# Fitting a helical minibinder to a Bet v I-like protein

Where hydrophobic side chains lie among tyrosine hydroxyls and lysines, a binder has to cover the greasy surface while giving partners to the polar groups it takes out of water. That is the problem at this site on a Bet v I/Major latex protein domain-containing protein from Pentapetalae.

Target sequence: MGVFTYTDESTSVIPPPRLFKALVLEADTLIPKIAPQSVKSAEIVEGDGGVGTIKKISFGEGSHYSYVKHRIDGLDKDNFVYSYSLVEGDALSDKVEKISYEIKLVASADGGSIIKSSSNYHTTGDVEIKEEDVKAGKEKATDLFKLIENYLVANPDAYN

Starting binder, 64 residues: SKEEIIEQALEMAREAKRNGMSLIEIINLLEAFAIQHPDLDDEEWSELLQRIAEILFGDDDDDQ

Co-folded model of the target and the binder:
Amino acid sequence: MGVFTYTDESTSVIPPPRLFKALVLEADTLIPKIAPQSVKSAEIVEGDGGVGTIKKISFGEGSHYSYVKHRIDGLDKDNFVYSYSLVEGDALSDKVEKISYEIKLVASADGGSIIKSSSNYHTTGDVEIKEEDVKAGKEKATDLFKLIENYLVANPDAYN
Amino acid sequence: SKEEIIEQALEMAREAKRNGMSLIEIINLLEAFAIQHPDLDDEEWSELLQRIAEILFGDDDDDQ
Repeated sequence: MGVFTYTDESTSVIPPPRLFKALVLEADTLIPKIAPQSVKSAEIVEGDGGVGTIKKISFGEGSHYSYVKHRIDGLDKDNFVYSYSLVEGDALSDKVEKISYEIKLVASADGGSIIKSSSNYHTTGDVEIKEEDVKAGKEKATDLFKLIENYLVANPDAYN
Repeated sequence: SKEEIIEQALEMAREAKRNGMSLIEIINLLEAFAIQHPDLDDEEWSELLQRIAEILFGDDDDDQ
């Protein structure tokens, strides 16, 4: 019966429209000529594809997790805000009933982005989440952000 | 074993890409994964992420 919130702020040289497109919007264009609509490969369990929609993503055999269910909590393309929740799946431990995420991009004075992110761990019972564990996990996951940024810098036509 | 966990994470990344998960959703899934596997050291983690990035931005021929 608790919520542990971890927030972080970082920067990128990539401007918010391009970065938001890469991080949030272009998932369904990874294979634009063969499979342009990624929503078709994910199962919509509830909703119409907008806010409140629950998507089930199944990973299949050999994958570390079997599936996740994501609920879309908010999408504001004009202000570069995306929020969703992991509401079910093997990525949740028996101590965590839901994790809610939000990312917001703000233009920086240098032409890039300020990246504001949060993770909200909703625990079962009186389970305690250790901040140091979440911080370490977030730092490790943020290394992938850097690799994505490097890709966007090296490939100026991607996600424009 | 660690090798099995790494291969399972790589397969998860392939399936996440195939199923159209957004990059931010994949990053956050890896956050949860990292919390659950503190036994991967920094070098092992760095190598895993490099391989995941290659999957995410790599050749589309694997779809055929």

The binder's first helix lies along the target loop from Phe59 to Tyr65. Its second reaches the target's strands and long C-terminal helix, and its third rests against that same helix. All structures and outcomes here come from prediction, with no affinity measured.

## The first helix and the central helix

The first mutant, Ala16→Leu, is predicted to weaken binding. Leucine makes fuller contact with target Phe59, which alanine only grazes, but binder Met12 leaves target Ser63 and His64, and binder Asn19 loses its hydrogen bond to the target backbone. The added bulk may shift the first helix.

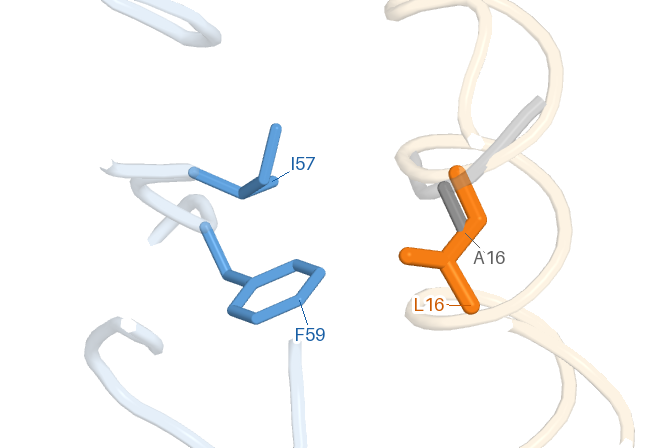
Ala16→Leu beside target Ile57 and Phe59, with the old side chain gray, the new one orange and target residues blue. Here and below, any dashes link polar atoms that lie close in one sampled model; the discussion ignores those that don't recur across predictions.

Ile5→Met, Ile24→Trp and Gln64→Val together leave computed binding about the same, so the starting design stays. Tryptophan keeps isoleucine's contacts with target Leu23, Tyr82 and Ile103 and extends to Tyr84, Tyr101 and Glu102. There appears to be room for a ring here. Neither of the other new side chains engages the target.

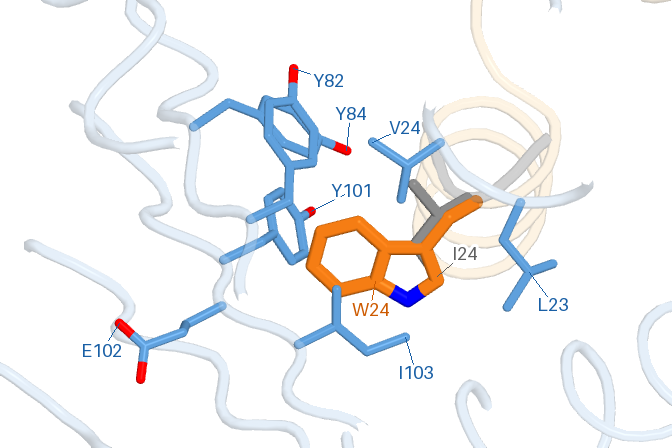
Ile24→Trp among target Leu23, Tyr82, Tyr84, Tyr101 and Ile103.

With Met12→Leu, Glu31→Lys and Leu49→Tyr, computed binding goes down. Glu31 hydrogen-bonds to target Ser119 and Tyr121 and forms a salt bridge with Lys138; lysine gives these up and puts like charges together. Leu12 misses target Ser63 and His64, and Tyr49 trades target Asp143 for Lys140. The charge reversal is a plausible cause, but it is not isolated.

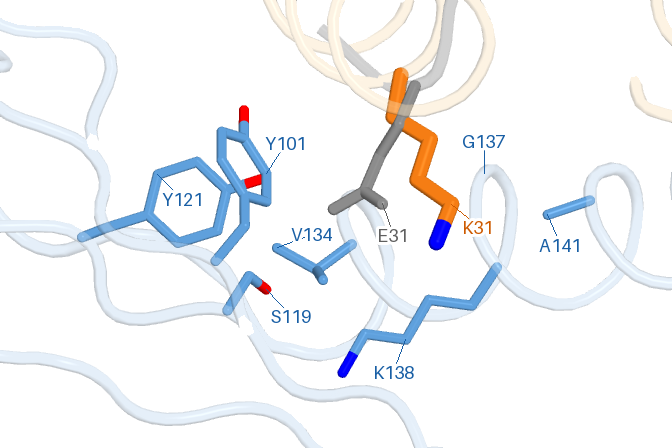
Glu31→Lys near target Ser119, Tyr121 and Lys138.

## Polar contacts around target His64 and Lys140

The combination of Gln8→Tyr, His37→Tyr and Asp63→Phe is predicted to be harmful. Gln8 and His37 both hydrogen-bond to target His64, and neither tyrosine does: Tyr8 lies against target Tyr65, while Tyr37 disengages. Binder position 63 has no lasting contact either way, so the loosened hold on His64 is the likelier explanation.

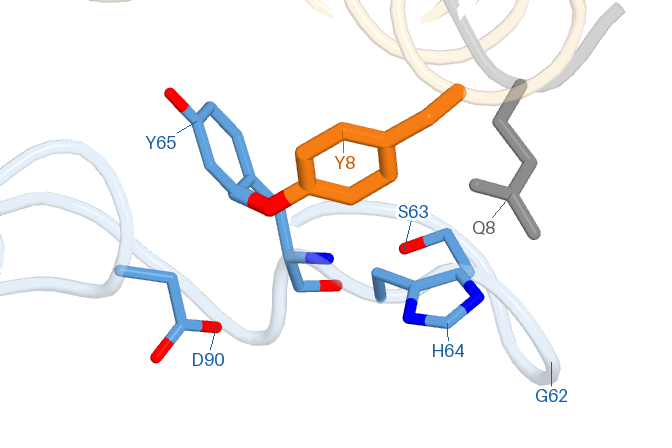
Gln8→Tyr beside target Ser63, His64 and Tyr65.

Computed binding drops sharply with Gln8→Arg and Trp45→Leu. Arginine only brushes the target loop and loses the hydrogen bonds to His64. Leucine still touches target Lys140 but lacks the indole NH to donate to its backbone. Loosening separate parts of the interface at once may explain the size of the drop.

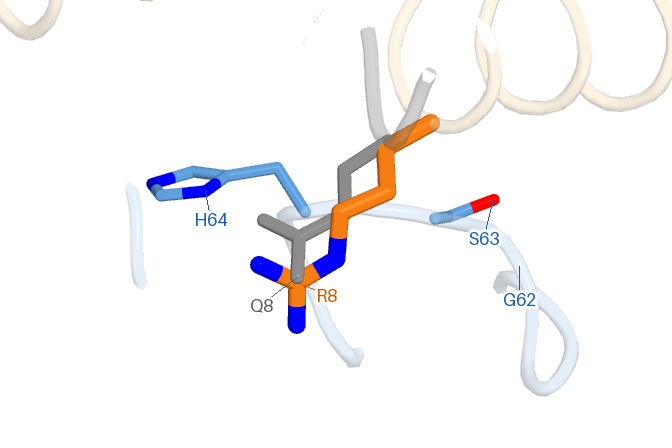
Gln8→Arg beside target Gly62, Ser63 and His64.

Leu40→Asp with Asp42→Ala is predicted to weaken binding. The backbone of Leu40 accepts a hydrogen bond from target Lys140, with Asp42 just within reach of it, whereas neither replacement holds a target contact. Moving the carboxylate evidently does not recruit the lysine. Farther away, binder Gln8 loses its backbone bond to target His64.

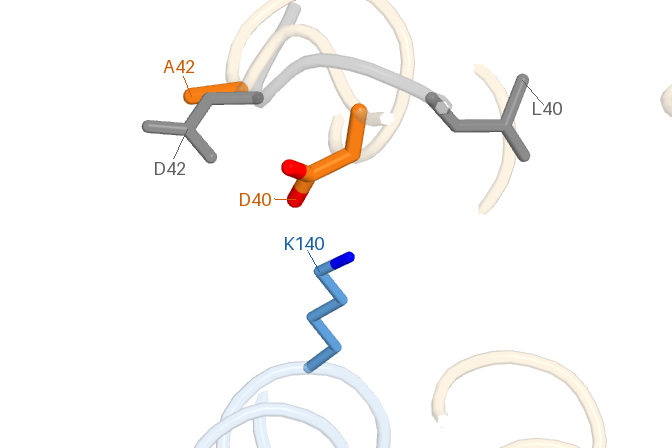
Leu40→Asp and Asp42→Ala with target Lys140.

## The central helix and the target's tyrosines

The mutant carrying Gly20→Ser and Gln36→Met has lower computed binding. Glutamine hydrogen-bonds to target Tyr65 and the backbone of Ala91; methionine touches the same residues without those bonds. Ser20 stays marginal to the interface, though replacing a loop glycine could carry its own conformational cost.

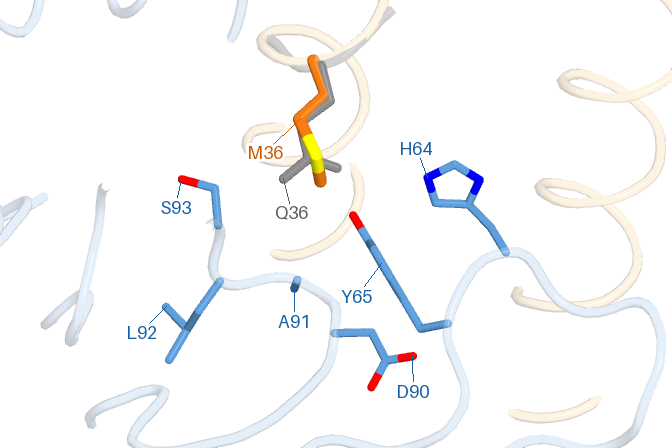
Gln36→Met near target Tyr65 and Ala91.

Asn28→Phe, Glu31→Ser and Leu40→Asp are together predicted to be very harmful. Phenylalanine sits against target Tyr84 and Tyr101 but cannot keep asparagine's hydrogen bond to Tyr84. Serine loses glutamate's polar links to target Ser119, Tyr121 and Lys138, and Asp40 again lets go of target Lys140. These losses probably add up.

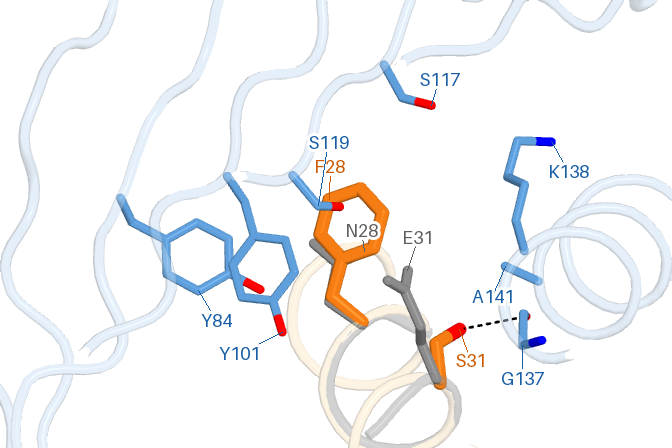
Glu31→Ser and Asn28→Phe with target Tyr84, Tyr101, Ser119 and Lys138.

Glu7→His with Ile24→Tyr is predicted to be harmless, though not a gain, and is not kept. His7 stays clear of the target. Tyrosine adds contacts with target Tyr84 and Tyr101 and a hydrogen bond to the backbone of Glu102. As with tryptophan, a larger ring fits without evident benefit.

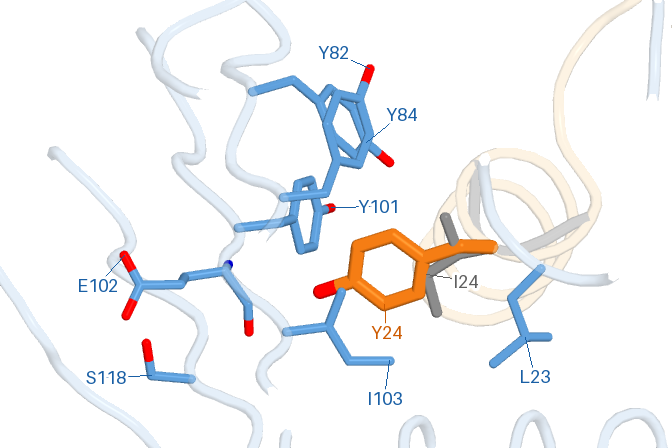
Ile24→Tyr among target Tyr82, Tyr84, Tyr101 and Glu102.

## The flanks of the central helix

Glu11→Asn alone makes essentially no difference to computed binding. Asparagine lies against target Gly62 and Ser63 just as glutamate does, which suggests that this contact needs no negative charge.

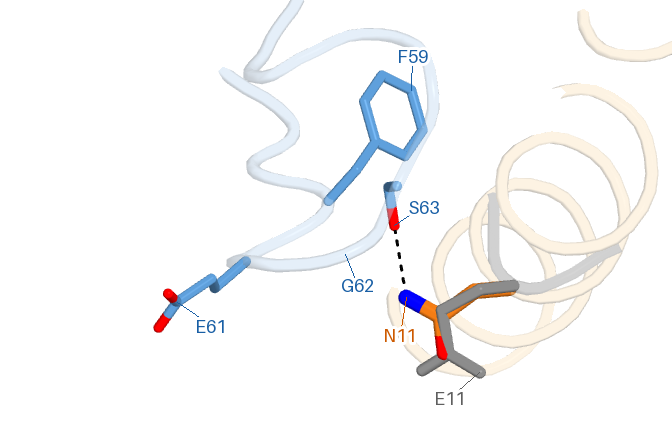
Glu11→Asn beside target Gly62 and Ser63.

Leu49→Phe is predicted to weaken binding. Like the earlier tyrosine, the ring keeps target Leu144 but exchanges Asp143 for Lys140. Binder Asp42 gains a salt bridge to that lysine, yet the first helix loses contacts with the target loop. An aromatic here may change how the whole binder sits.

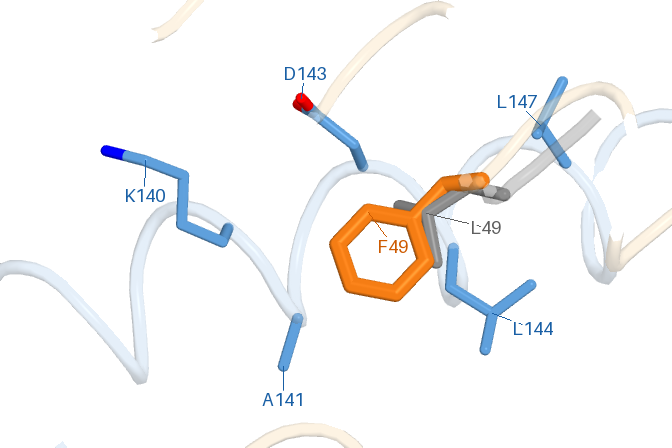
Leu49→Phe near target Lys140, Asp143 and Leu144.

Computed binding goes down with Met12→Val. Methionine spans target Phe59, Ser63, His64 and Tyr65, while the short, branched valine reaches only Tyr65. Backbone hydrogen bonds from binder Gln8 and Phe33 to this loop also disappear, so methionine's length probably helps seat it.

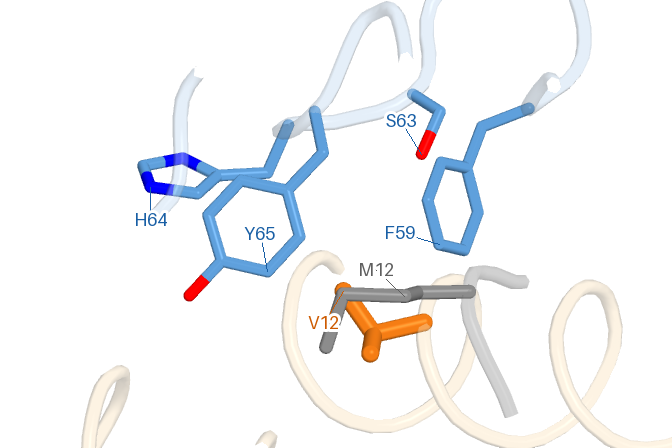
Met12→Val with target Phe59, Ser63, His64 and Tyr65.

The Met21→Trp edit is predicted to be harmful. The indole keeps target Ile57 and reaches Val68, His70 and Leu86, but gives up Phe59, and binder Gln8 loses its hydrogen bonds to target His64. The new contacts seem not to repay the disturbance at the loop.

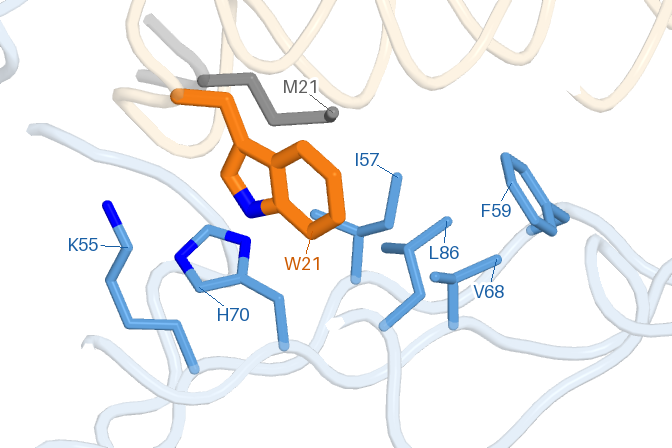
Met21→Trp among target Ile57, Phe59, Val68, His70 and Leu86.

## The target's strands and long helix

Asn19→Ala with Asn28→His is predicted to strengthen binding, and this mutant becomes the best design so far. Alanine gives up target Ile57 and a hydrogen bond to the Ser58 backbone, settling against Ser41. Histidine lays a ring against target Tyr84 and Tyr101 and, unlike phenylalanine, preserves the hydrogen bond to Tyr84. That may suit the aromatic, polar surroundings, but either edit could carry the gain, which comes despite a lost salt bridge between binder Glu25 and target Lys55.

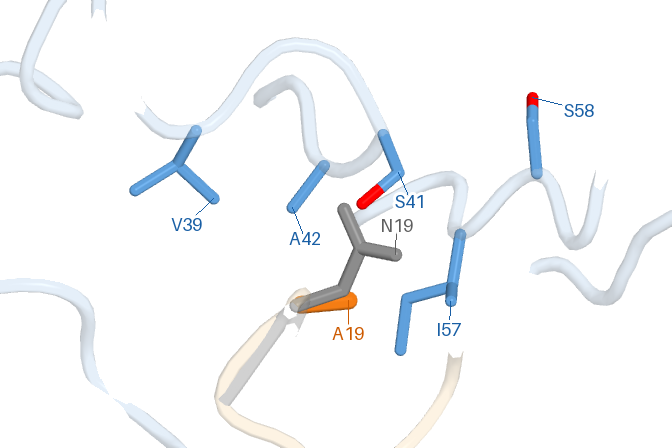
Asn19→Ala near target Ser41, Ile57 and Ser58.

On that background, Ala53→Val raises computed binding and is carried forward. Both side chains meet target Leu147, and valine's extra methyl groups plausibly make a snugger hydrophobic fit. Binder Glu31 and Ile35 also pick up contact with target Gly137.

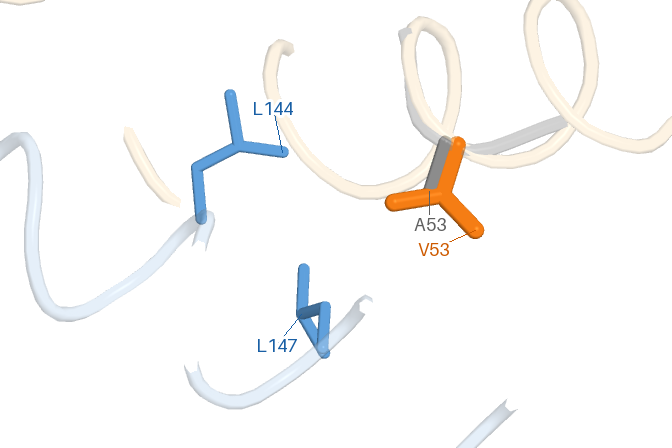
Ala53→Val beside target Leu144 and Leu147.

## The two ends of the central helix

Adding Met12→Leu, Leu23→Arg and Ile52→Val to the best design so far is predicted to weaken binding. Arginine hydrogen-bonds to target Tyr159 and the backbone of Ala22, but abandons Ile148 and brings a charge into hydrophobic surroundings. Leu12 keeps target Phe59 and Tyr65, Val52 meets target Leu144, and binder Gln8 loses its backbone bond to target His64. The cost cannot be assigned to one edit.

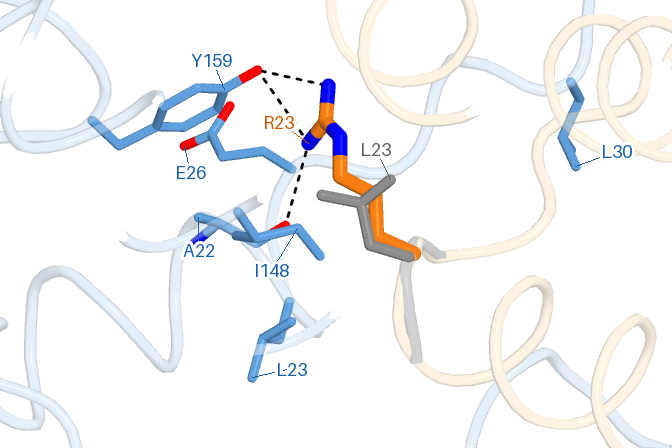
Binder Leu23→Arg among target Ala22, Leu23, Ile148 and Tyr159.

Glu7→Lys, Gln36→Asp and Asp60→Thr are together predicted to be helpful, and all are kept. Aspartate loses target Ala91 but retains the hydrogen bond to Tyr65 that methionine lacked, and the backbone of binder Ala32 now bonds to that tyrosine too. Binder Met12 regains target Ser63. Lys7 only skims target Gly62 and Thr60 has no lasting contact, so a closer fit around Tyr65 is plausible, although the altered charges could also contribute.

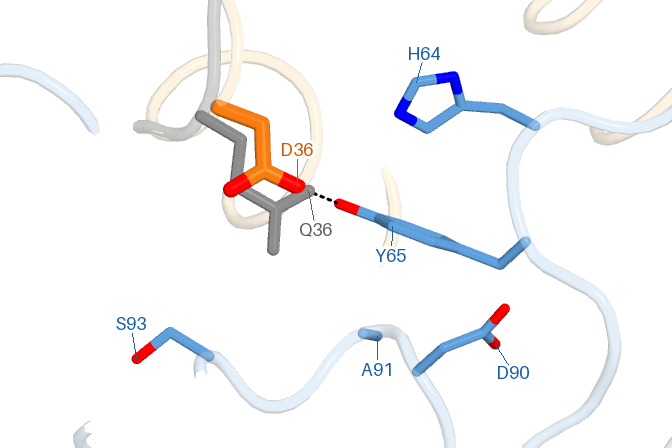
Gln36→Asp near target His64, Tyr65 and Ala91.

## The whole interface

This last mutant is the best overall and is predicted to bind far more strongly than the start, with a confidently modelled interface. It carries Glu7→Lys, Asn19→Ala, Asn28→His, Gln36→Asp, Ala53→Val and Asp60→Thr.

Final binder: SKEEIIKQALEMAREAKRAGMSLIEIIHLLEAFAIDHPDLDDEEWSELLQRIVEILFGDTDDDQ

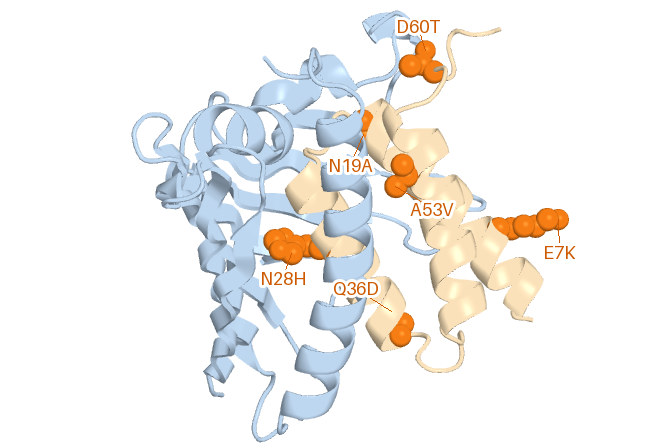
The final complex, with the target pale blue, the binder pale orange and side chains that differ from the start as orange spheres.

At the target's Phe59 to Tyr65 loop, the predictions favor a binder with Gln8 and His37 hydrogen-bonding to target His64, flexible methionines at 12 and 21, a small residue at 16, and a polar partner for target Tyr65 at 36. On the central helix they favor a hydrophobic residue at 23, a hydrogen-bonding side chain such as histidine at 28, and glutamate at 31 facing target Lys138. Position 24 accepts isoleucine or an aromatic ring. Against the target's long helix, they favor Trp45 and medium aliphatic side chains, leucine at 49 and valine at 53.

Single edits support the preferences at 12, 16, 21, 49 and 53; the rest are inferred from combined edits. The predictions argue against extra bulk at 16, 21 and 49 and against stripping polar partners from the target's tyrosines and Lys138. They also disfavor disturbing the backbone bond between binder Gln8 and target His64: every mutant that loses it has lower computed binding, whatever it gains elsewhere.